User: The target is a SnoaL-like domain-containing protein from Actinomycetes, possibly just one domain of it.

Target sequence: MTDIHAQDLAARYIALWIEPDVESRRRAIQELWVEGGTHILQPPQEIREIAAGLGFDSTTLQAHGHDELDVRVTRSYERFVAPGQFTFRARGNAVRLHDIVKFDWEMVPVGGGEAVGSGLEVLVLDENGRITADYMFPGI

Starting nanobody, numbered sequentially: DVQLQASGGGSVQAGGSLRLSCVASQNILSPMINGWYRQVPGSQRERVALIFDDDTKYAGSVEGRFTISRDNAKNSIYLQMNNLKPEDSAVYYCRASVFNDYWGQGTQVTVSS

Co-folded model of the target and the binder:
């Protein structure tokens, strides 16, 4: 069963991460997340170990509120999308259970080819359909 | 699929040098954490060197002797190993990772006393 509202949310969510315009990204963040909304990254264990070895102090990375979300999204855009070699897309498998939407995403070459990265997104929504908490599981 | 191909291993006497190379099948290295690891049979795989943007980190046992570098135009990472010691003998594996893990197949380094 395809959940049309969940698919629309997944598409709008991914569109944020590939949006080149700074003001458009900020607007999308404000439209997608509640004011105190979060994005929590759960990288694979080996990635957590590498980050710790380079001096980063957290094995779980968190962004709280629109300002920190903007920093998180901007850093991701600049690293993965802005160079022009890769983009992100949703896999079209979004589903909703009560206030939770989950879906898979992929990092893919702009010119075509197989995904070179992937992950699972779990979004917790308020009664108005805005994200209160976002859990990202890379490498799944 | 993304593949990493490690090469440059071999036999050398203590005090010698080797340069390991790892070539990615796609231009994927720059957004990822890249590294070299080594393993002696019966032991856990040990981190040797990491590179992320301009930051590098080394295992204490190799610092000052080994240098990791990256050439994005050639889709390659390198490990220059100088003043080699018998305890550096191992299979060396390259790695690229940010969301998913990609590992090279390994290249054997043997250092004789």
């Amino acid at each position: 069963m395809t959940d049309i509202h969940a698919q629309d949310l997944a598409a709008r969510y991914i569109a944020l991460w590939i949006e080149p315009d700074v003001e458009s990204r900020r607007r999308a963040i404000q439209e997608l997340w509640v004011e105190g909304g979060t994005h929590i990254l759960q990288p694979p264990q080996e990635i957590r170990e590498i980050a710790a070895g380079l001096g980063f102090d957290s094995t779980t990375l968190q962004a709280h509120g629109h300002d920190e979300l903007d920093v998180r999204v901007t850093r991701s855009y600049e690293r993965f999308v802005a160079p022009g070699q890769f983009t992100f897309r949703a896999r079209g498998n979004a589903v909703r259970l009560h206030d939770i939407v989950k879906f898979d995403w992929e990092m893919v070459p702009v010119g075509g080819g197989e995904a070179v990265g992937s992950g699972l997104e779990v979004l917790v929504l308020d009664e108005n359909g805005r994200i209160t908490a976002d859990y990202m599981f890379p490498g799944i | 699929d993304v593949q990493l191909q490690a090469s440059g291993g071999g036999s050398v006497q203590a005090g010698g040098s080797l340069r390991l190379s790892c070539v990615a099948s796609q231009n994927i290295l720059s957004p990822m954490i890249n590294g070299w690891y080594r393993q002696v049979p019966g032991s856990q795989r040990e981190r040797v060197a990491l590179i992320f943007d301009d930051d590098t980190k080394y295992a204490g046992s190799v610092e000052g002797r080994f240098t990791i570098s990256r050439d994005n135009a050639k889709n390659s990472i390198y490990l220059q190993m100088n003043n080699l010691k018998p305890e550096d003998s191992a299979v060396y594996y390259c790695r690229a990772s940010v969301f998913n893990d990609y590992w090279g197949q390994g290249t054997q380094v043997t250092v004789s006393s």

Model: All structures and effects on binding here are computed, so they are presumably reasonable guesses rather than measurements.

User: The first candidate makes Arg95Pro and Val98Ile in the binder's CDR3. Arg95 forms a salt bridge with target Glu46, and Val98 rests on target Phe80. What happens?

Model: Predicted binding is much weaker, and the model cannot place the binder reliably. Proline removes the charge pairing and may distort the loop, though either mutation could be responsible.

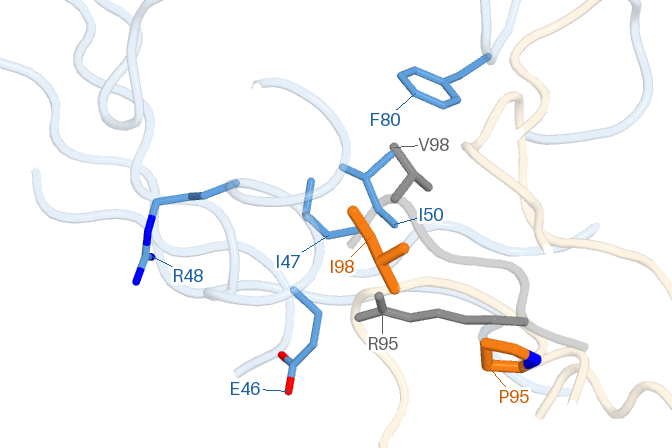
Arg95Pro and Val98Ile, laid onto the earlier pose near target Glu46 and Phe80, with old side chains gray, new ones orange and target residues blue. Here and below, any dashes link polar atoms that lie close in one sampled model; the text goes by what most predictions agree on, which may be fewer bonds.

User: What about Phe99Gln? This CDR3 ring contacts target Phe80, Phe88, Trp105, Met107, Gly117 and Pro138, while its backbone hydrogen-bonds to target Gly139.

Model: It comes out far behind in the prediction, again without a reliable pose. That largely hydrophobic pocket probably needs a big nonpolar occupant, and glutamine is polar.

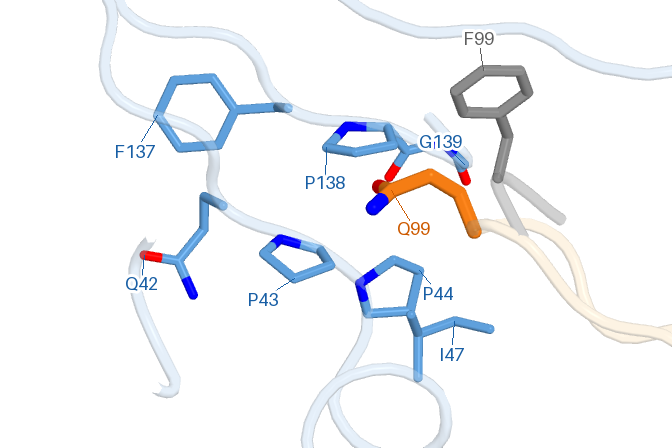
Phe99Gln, laid onto the earlier pose near target Pro138 and Gly139.

User: And Tyr102Gln, where the CDR3 tyrosine hydrogen-bonds to the backbone of target Val116?

Model: Computed binding goes down. Glutamine makes no lasting contact, and although binder Phe52 gains target Ile47, the hydrogen bonds to target Gln85 and Gly139 vanish. Tyrosine's reach and rigidity may steady this edge.

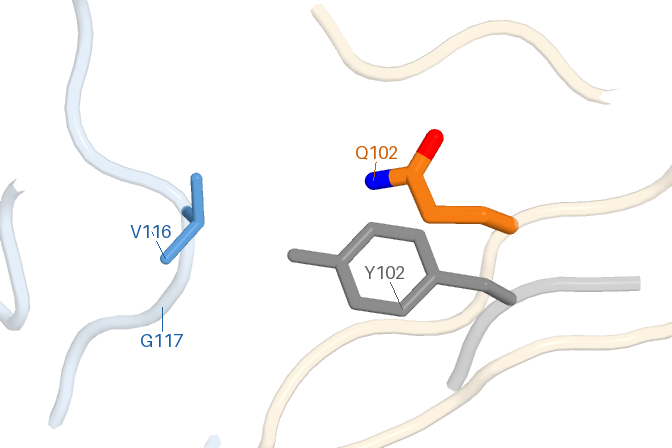
Tyr102Gln beside target Val116 and Gly117.

User: In CDR1, Pro31 lies against target Phe80 and Phe86, with a backbone hydrogen bond to target Arg79. How does Pro31Leu fare?

Model: Predicted binding is stronger, making this the best design so far. Leucine packs against all three residues, and binder Asp1 gains a backbone bond to target Ala115, though the Gln85 bond is lost. A longer nonpolar side chain likely covers the aromatic patch better.

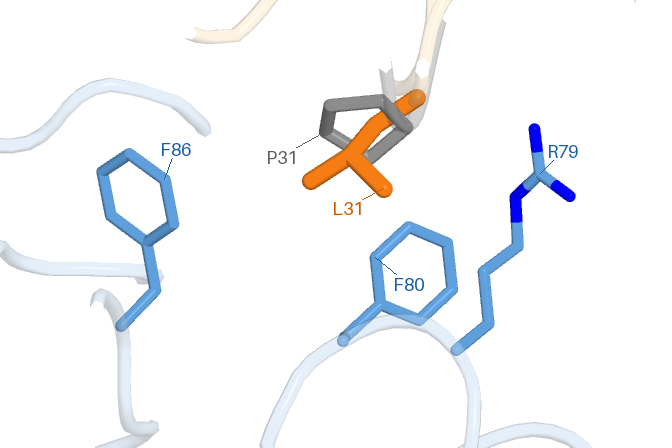
Pro31Leu with target Arg79, Phe80 and Phe86.

User: Suppose that leucine leaves its three partners through Leu31Ser, alongside Ser30Asp. Ser30's backbone bonds to target Arg79.

Model: The candidate is far inferior by the score. Both new residues only graze the target. Serine is probably too small and polar for the patch, but the aspartate may share the blame.

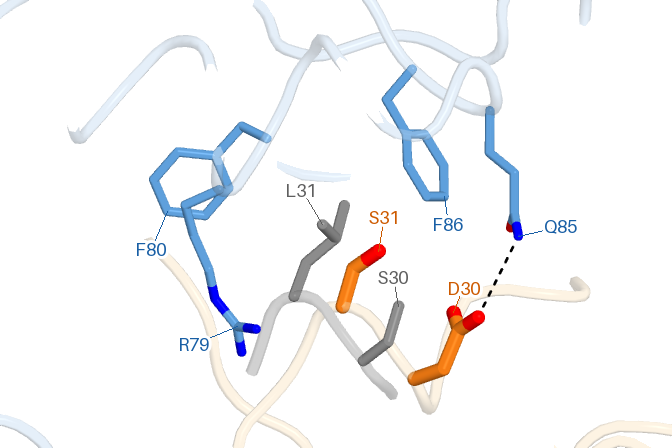
Ser30Asp and Leu31Ser near target Arg79, Phe80, Gln85 and Phe86.

User: Lys57 in CDR2 has no consistent target contact. What does Lys57Leu do?

Model: It is less likely to bind, by the model. Leucine reaches target Glu49, while binder Leu31 loses target Arg79. Perhaps a positive charge suits this acidic neighborhood better.

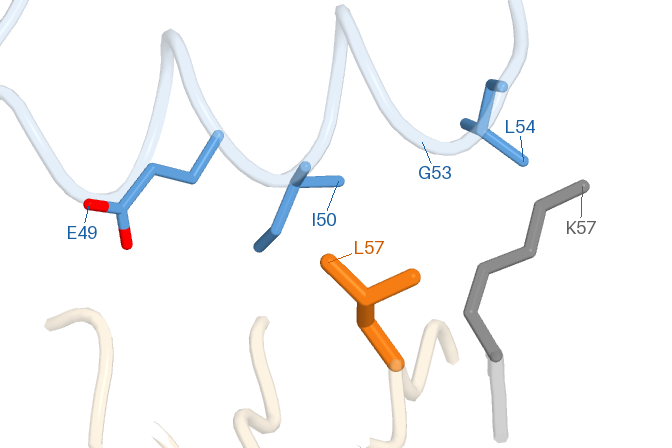
Lys57Leu near target Glu49, Ile50, Gly53 and Leu54.

User: Ser97 in CDR3 also lacks a regular partner. How about Ser97Tyr?

Model: Computed binding goes up, so it joins Leu31 in the best design so far. The ring settles against target Pro44 and Ile47, likely covering nonpolar surface that serine cannot reach. Binder Ile33, Tyr37 and Phe52 also gain contacts, with target Ile50, Glu46 and Leu54 respectively.

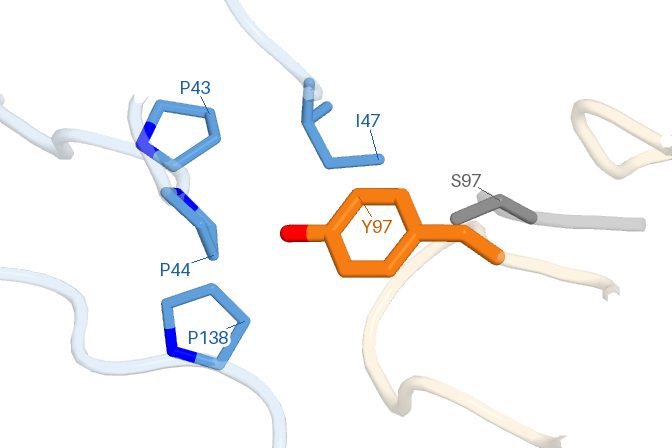
Ser97Tyr with target Pro43, Pro44, Ile47 and Pro138.

User: Next door, Val98 sits against target Phe80. What comes of Val98Leu?

Model: Predicted binding is much weaker. Leucine still meets Phe80, and binder Phe99 gains a backbone bond to target Ser118, but binder Asp1, Gln26 and Tyr37 lose contacts with target Ala115, Val116 and Glu46. The extra bulk may shift the whole binder.

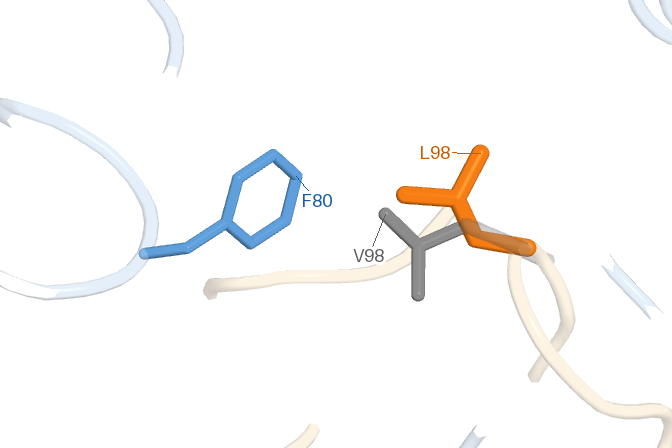
Val98Leu beside target Phe80.

User: What about Ser30Gly, given that serine's backbone bond to target Arg79?

Model: Computed binding is about unchanged, so serine stays. Glycine only brushes Arg79, suggesting that neither the bond nor the side chain contributes much.

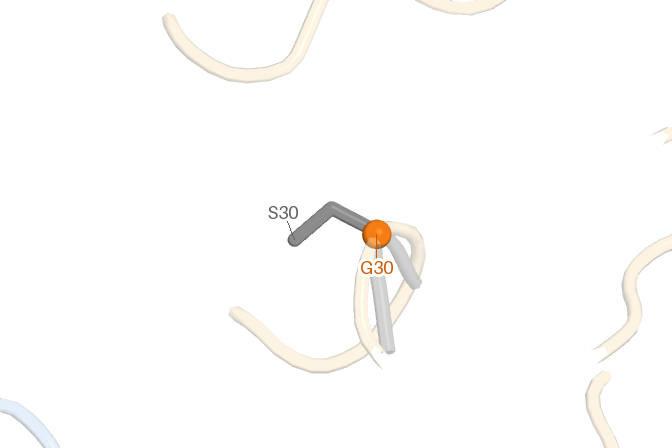
Ser30Gly, with no target residue close enough to be drawn.

User: Now take Val98Leu, at target Phe80, with Asn100Gly. Asn100 in CDR3 hydrogen-bonds to target Ser118, including its backbone, and touches target Gly139.

Model: The pair falls far behind in the prediction. Leucine contacts target Pro44 and Phe80, while glycine gives up the Ser118 bonds. Val98Leu alone is already very costly, so glycine's share is unclear.

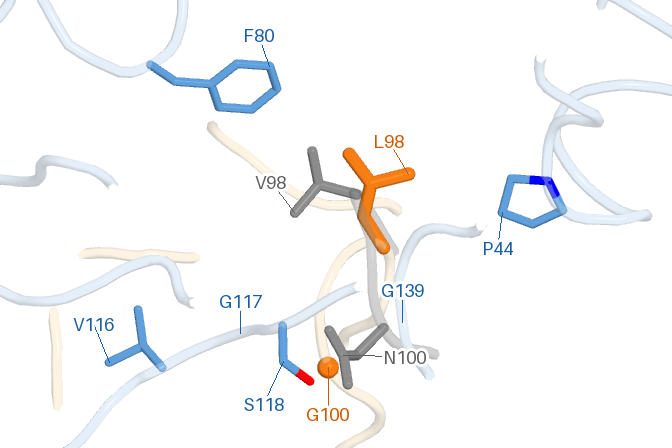
Val98Leu and Asn100Gly near target Pro44, Phe80, Ser118 and Gly139.

User: And Val98Leu with Ile33Val? Binder Val98 touches target Phe80, and Ile33 in CDR1 touches target Ile50.

Model: By the score, this is far inferior. Val33 contacts target Ile47 instead, Leu98 meets Pro44 and Phe80, and the same three contacts vanish as with Val98Leu alone. Trimming position 33 apparently fails to make room for leucine.

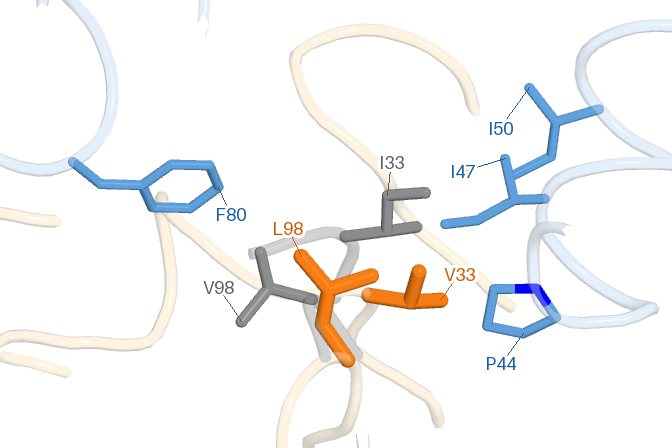
Ile33Val and Val98Leu with target Pro44, Ile47, Ile50 and Phe80.

User: With Tyr97 in place, binder Lys57 grazes target Gly53. How does Lys57Leu fare here?

Model: Computed binding goes down. Leucine finds no steady partner, and the salt bridge from binder Arg47 to target Glu46 disappears. Lysine's benefit may be indirect.

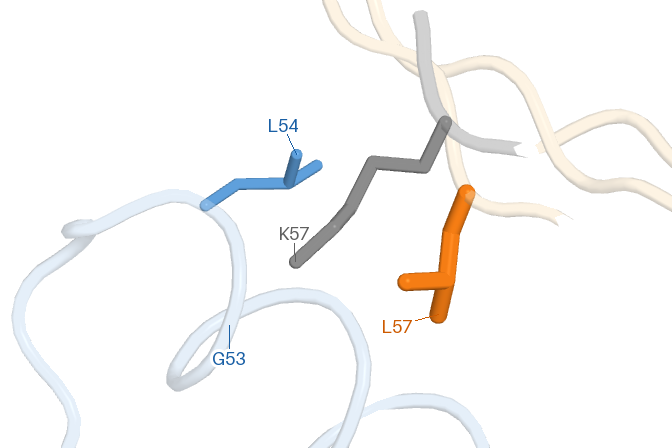
Lys57Leu near target Gly53 and Leu54.

User: What about Leu31Asp, where the leucine lies on target Phe80 and Phe86?

Model: The candidate is much less likely to bind, by the model, which finds no dependable pose. Burying a charge against two aromatic rings is probably too costly, even with target Arg79 nearby.

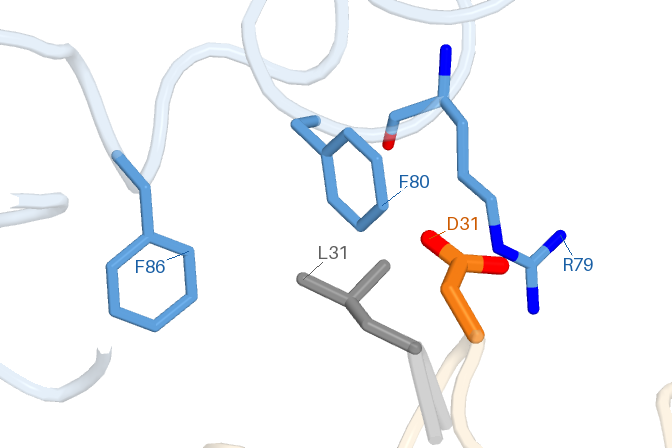
Leu31Asp, laid onto the earlier pose by target Arg79, Phe80 and Phe86.

User: And Asn100Ser, changing the residue that bonds to target Ser118 and touches Gly139?

Model: Predicted binding is weaker. Serine merely skims target Gly117, Ser118 and Gly139. It is polar too, but seems too short to reproduce the amide's hydrogen bonds.

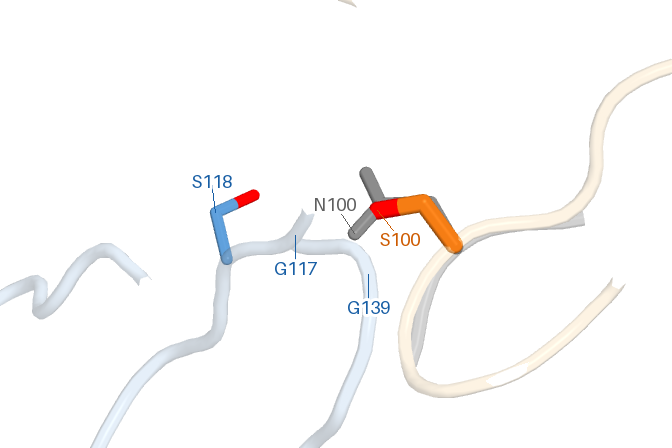
Asn100Ser with target Gly117, Ser118 and Gly139.

User: Another candidate combines Phe52Tyr and Lys57Leu in CDR2. Phe52 contacts target Leu54, Phe56 and Arg79, while Lys57 grazes target Gly53.

Model: It comes out behind in the prediction. Tyrosine hydrogen-bonds to Arg79 but leaves Leu54 and Phe56, and leucine just brushes target Ile50. Binder Tyr37 and Arg47 lose target Glu46. Since Lys57Leu alone also falls behind, tyrosine's own effect is uncertain.

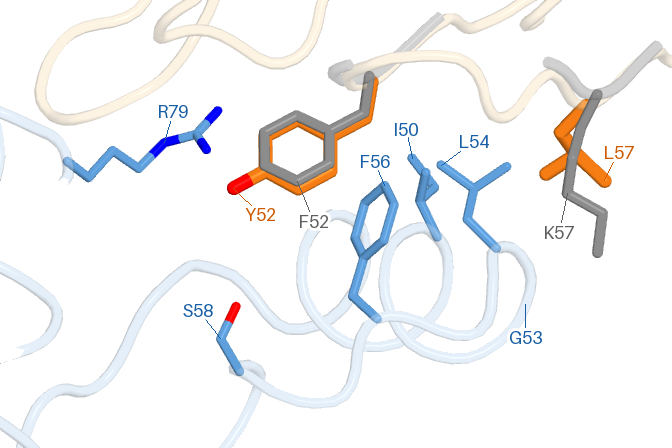
Phe52Tyr and Lys57Leu near target Ile50, Leu54, Phe56 and Arg79.

User: What does Ser30Phe do, at the CDR1 position whose backbone bonds to target Arg79?

Model: It comes out about level in the prediction and is not kept. The bond survives and the ring adds contacts with target Gln85 and Phe86. Why these bring no gain is unclear, but this position seems indifferent to size.

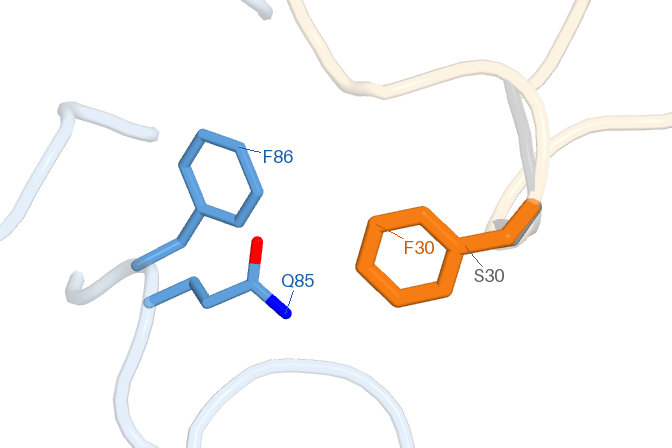
Ser30Phe beside target Gln85 and Phe86.

User: How about Met32Ala with Leu50Val? Met32 in CDR1 hardly reaches target Arg79, and Leu50 in CDR2 rests on target Ile50.

Model: This is superior by the score and becomes the best design so far. Alanine makes no steady contact, while valine touches both target Ile50 and Leu54, which binder Ile33 and Phe52 respectively release. Smaller side chains may seat that helix better, but neither mutation can be credited alone.

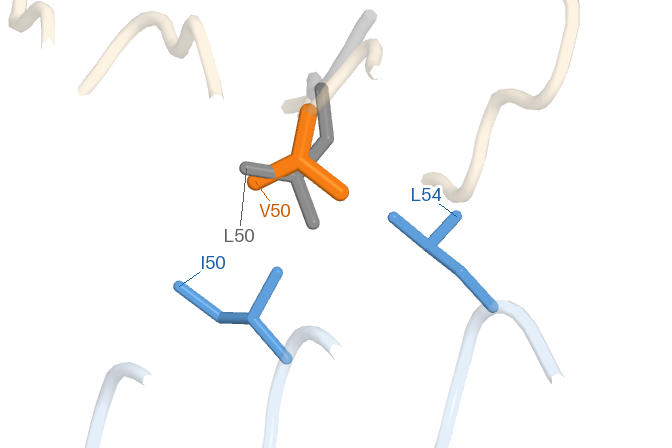
Leu50Val with target Ile50 and Leu54.

User: And Tyr97Phe with Phe99Asn? Tyr97 covers target Pro44 and Ile47, and Phe99 fills the pocket around target Trp105, now including Met136.

Model: Computed binding drops sharply. Phe97 keeps both partners. Asn99 retains the backbone bond to target Gly139 but packs only against Trp105 and Gly117. The underfilled pocket is the likelier cause, echoing Phe99Gln, though this pair cannot prove it.

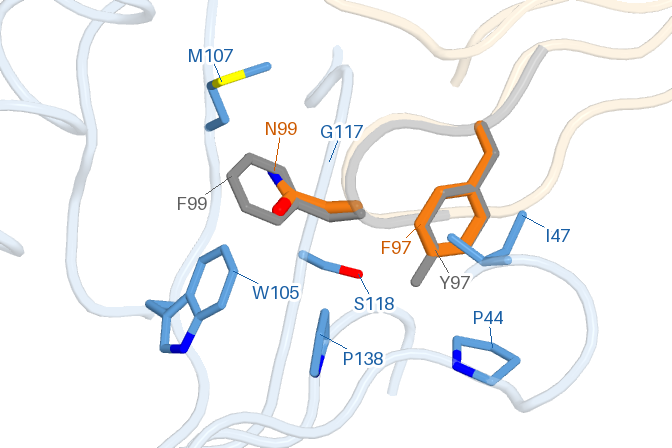
Tyr97Phe and Phe99Asn with target Pro44, Ile47, Trp105, Met107 and Gly117.

User: Which design is best overall, and what does this target want?

Model: The best carries Pro31Leu, Met32Ala, Leu50Val and Ser97Tyr. Its predicted binding is much stronger than the starting nanobody's, and its interface is modelled with confidence.

Final sequence: DVQLQASGGGSVQAGGSLRLSCVASQNILSLAINGWYRQVPGSQRERVAVIFDDDTKYAGSVEGRFTISRDNAKNSIYLQMNNLKPEDSAVYYCRAYVFNDYWGQGTQVTVSS

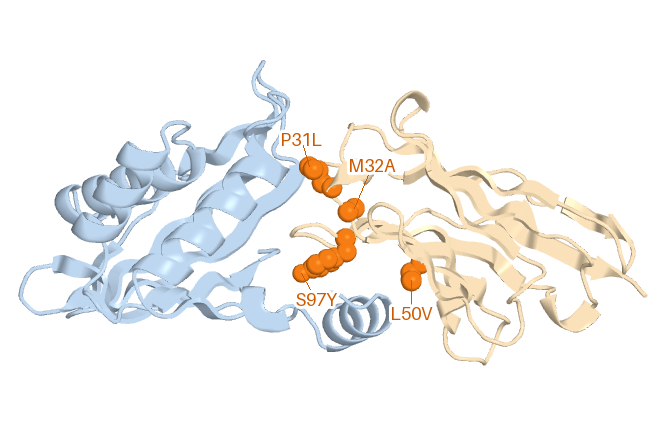
The final complex, with the target pale blue, the binder pale orange and side chains that differ from the start as orange spheres.

The predictions favor nonpolar coverage at three places: binder Phe99 in the pocket around target Trp105, Leu31 on target Phe80 and Phe86, and Tyr97 over target Pro44 and Ile47. They prefer compact valine at binder position 98, and the smaller Ala32 and Val50 as a pair.

Around that core, they favor binder Asn100 and Tyr102 for hydrogen bonds to target Ser118 and Val116, and keeping Lys57. The best design also retains salt bridges from binder Arg95 and Arg47 to target Glu46, and from binder Asp53 to target Arg79, though none is tested alone. Binder position 30 tolerates glycine or phenylalanine without gain. The predictions argue against polar or charged side chains at binder positions 31 and 99, leucine at 57 or 98, and shortening Asn100.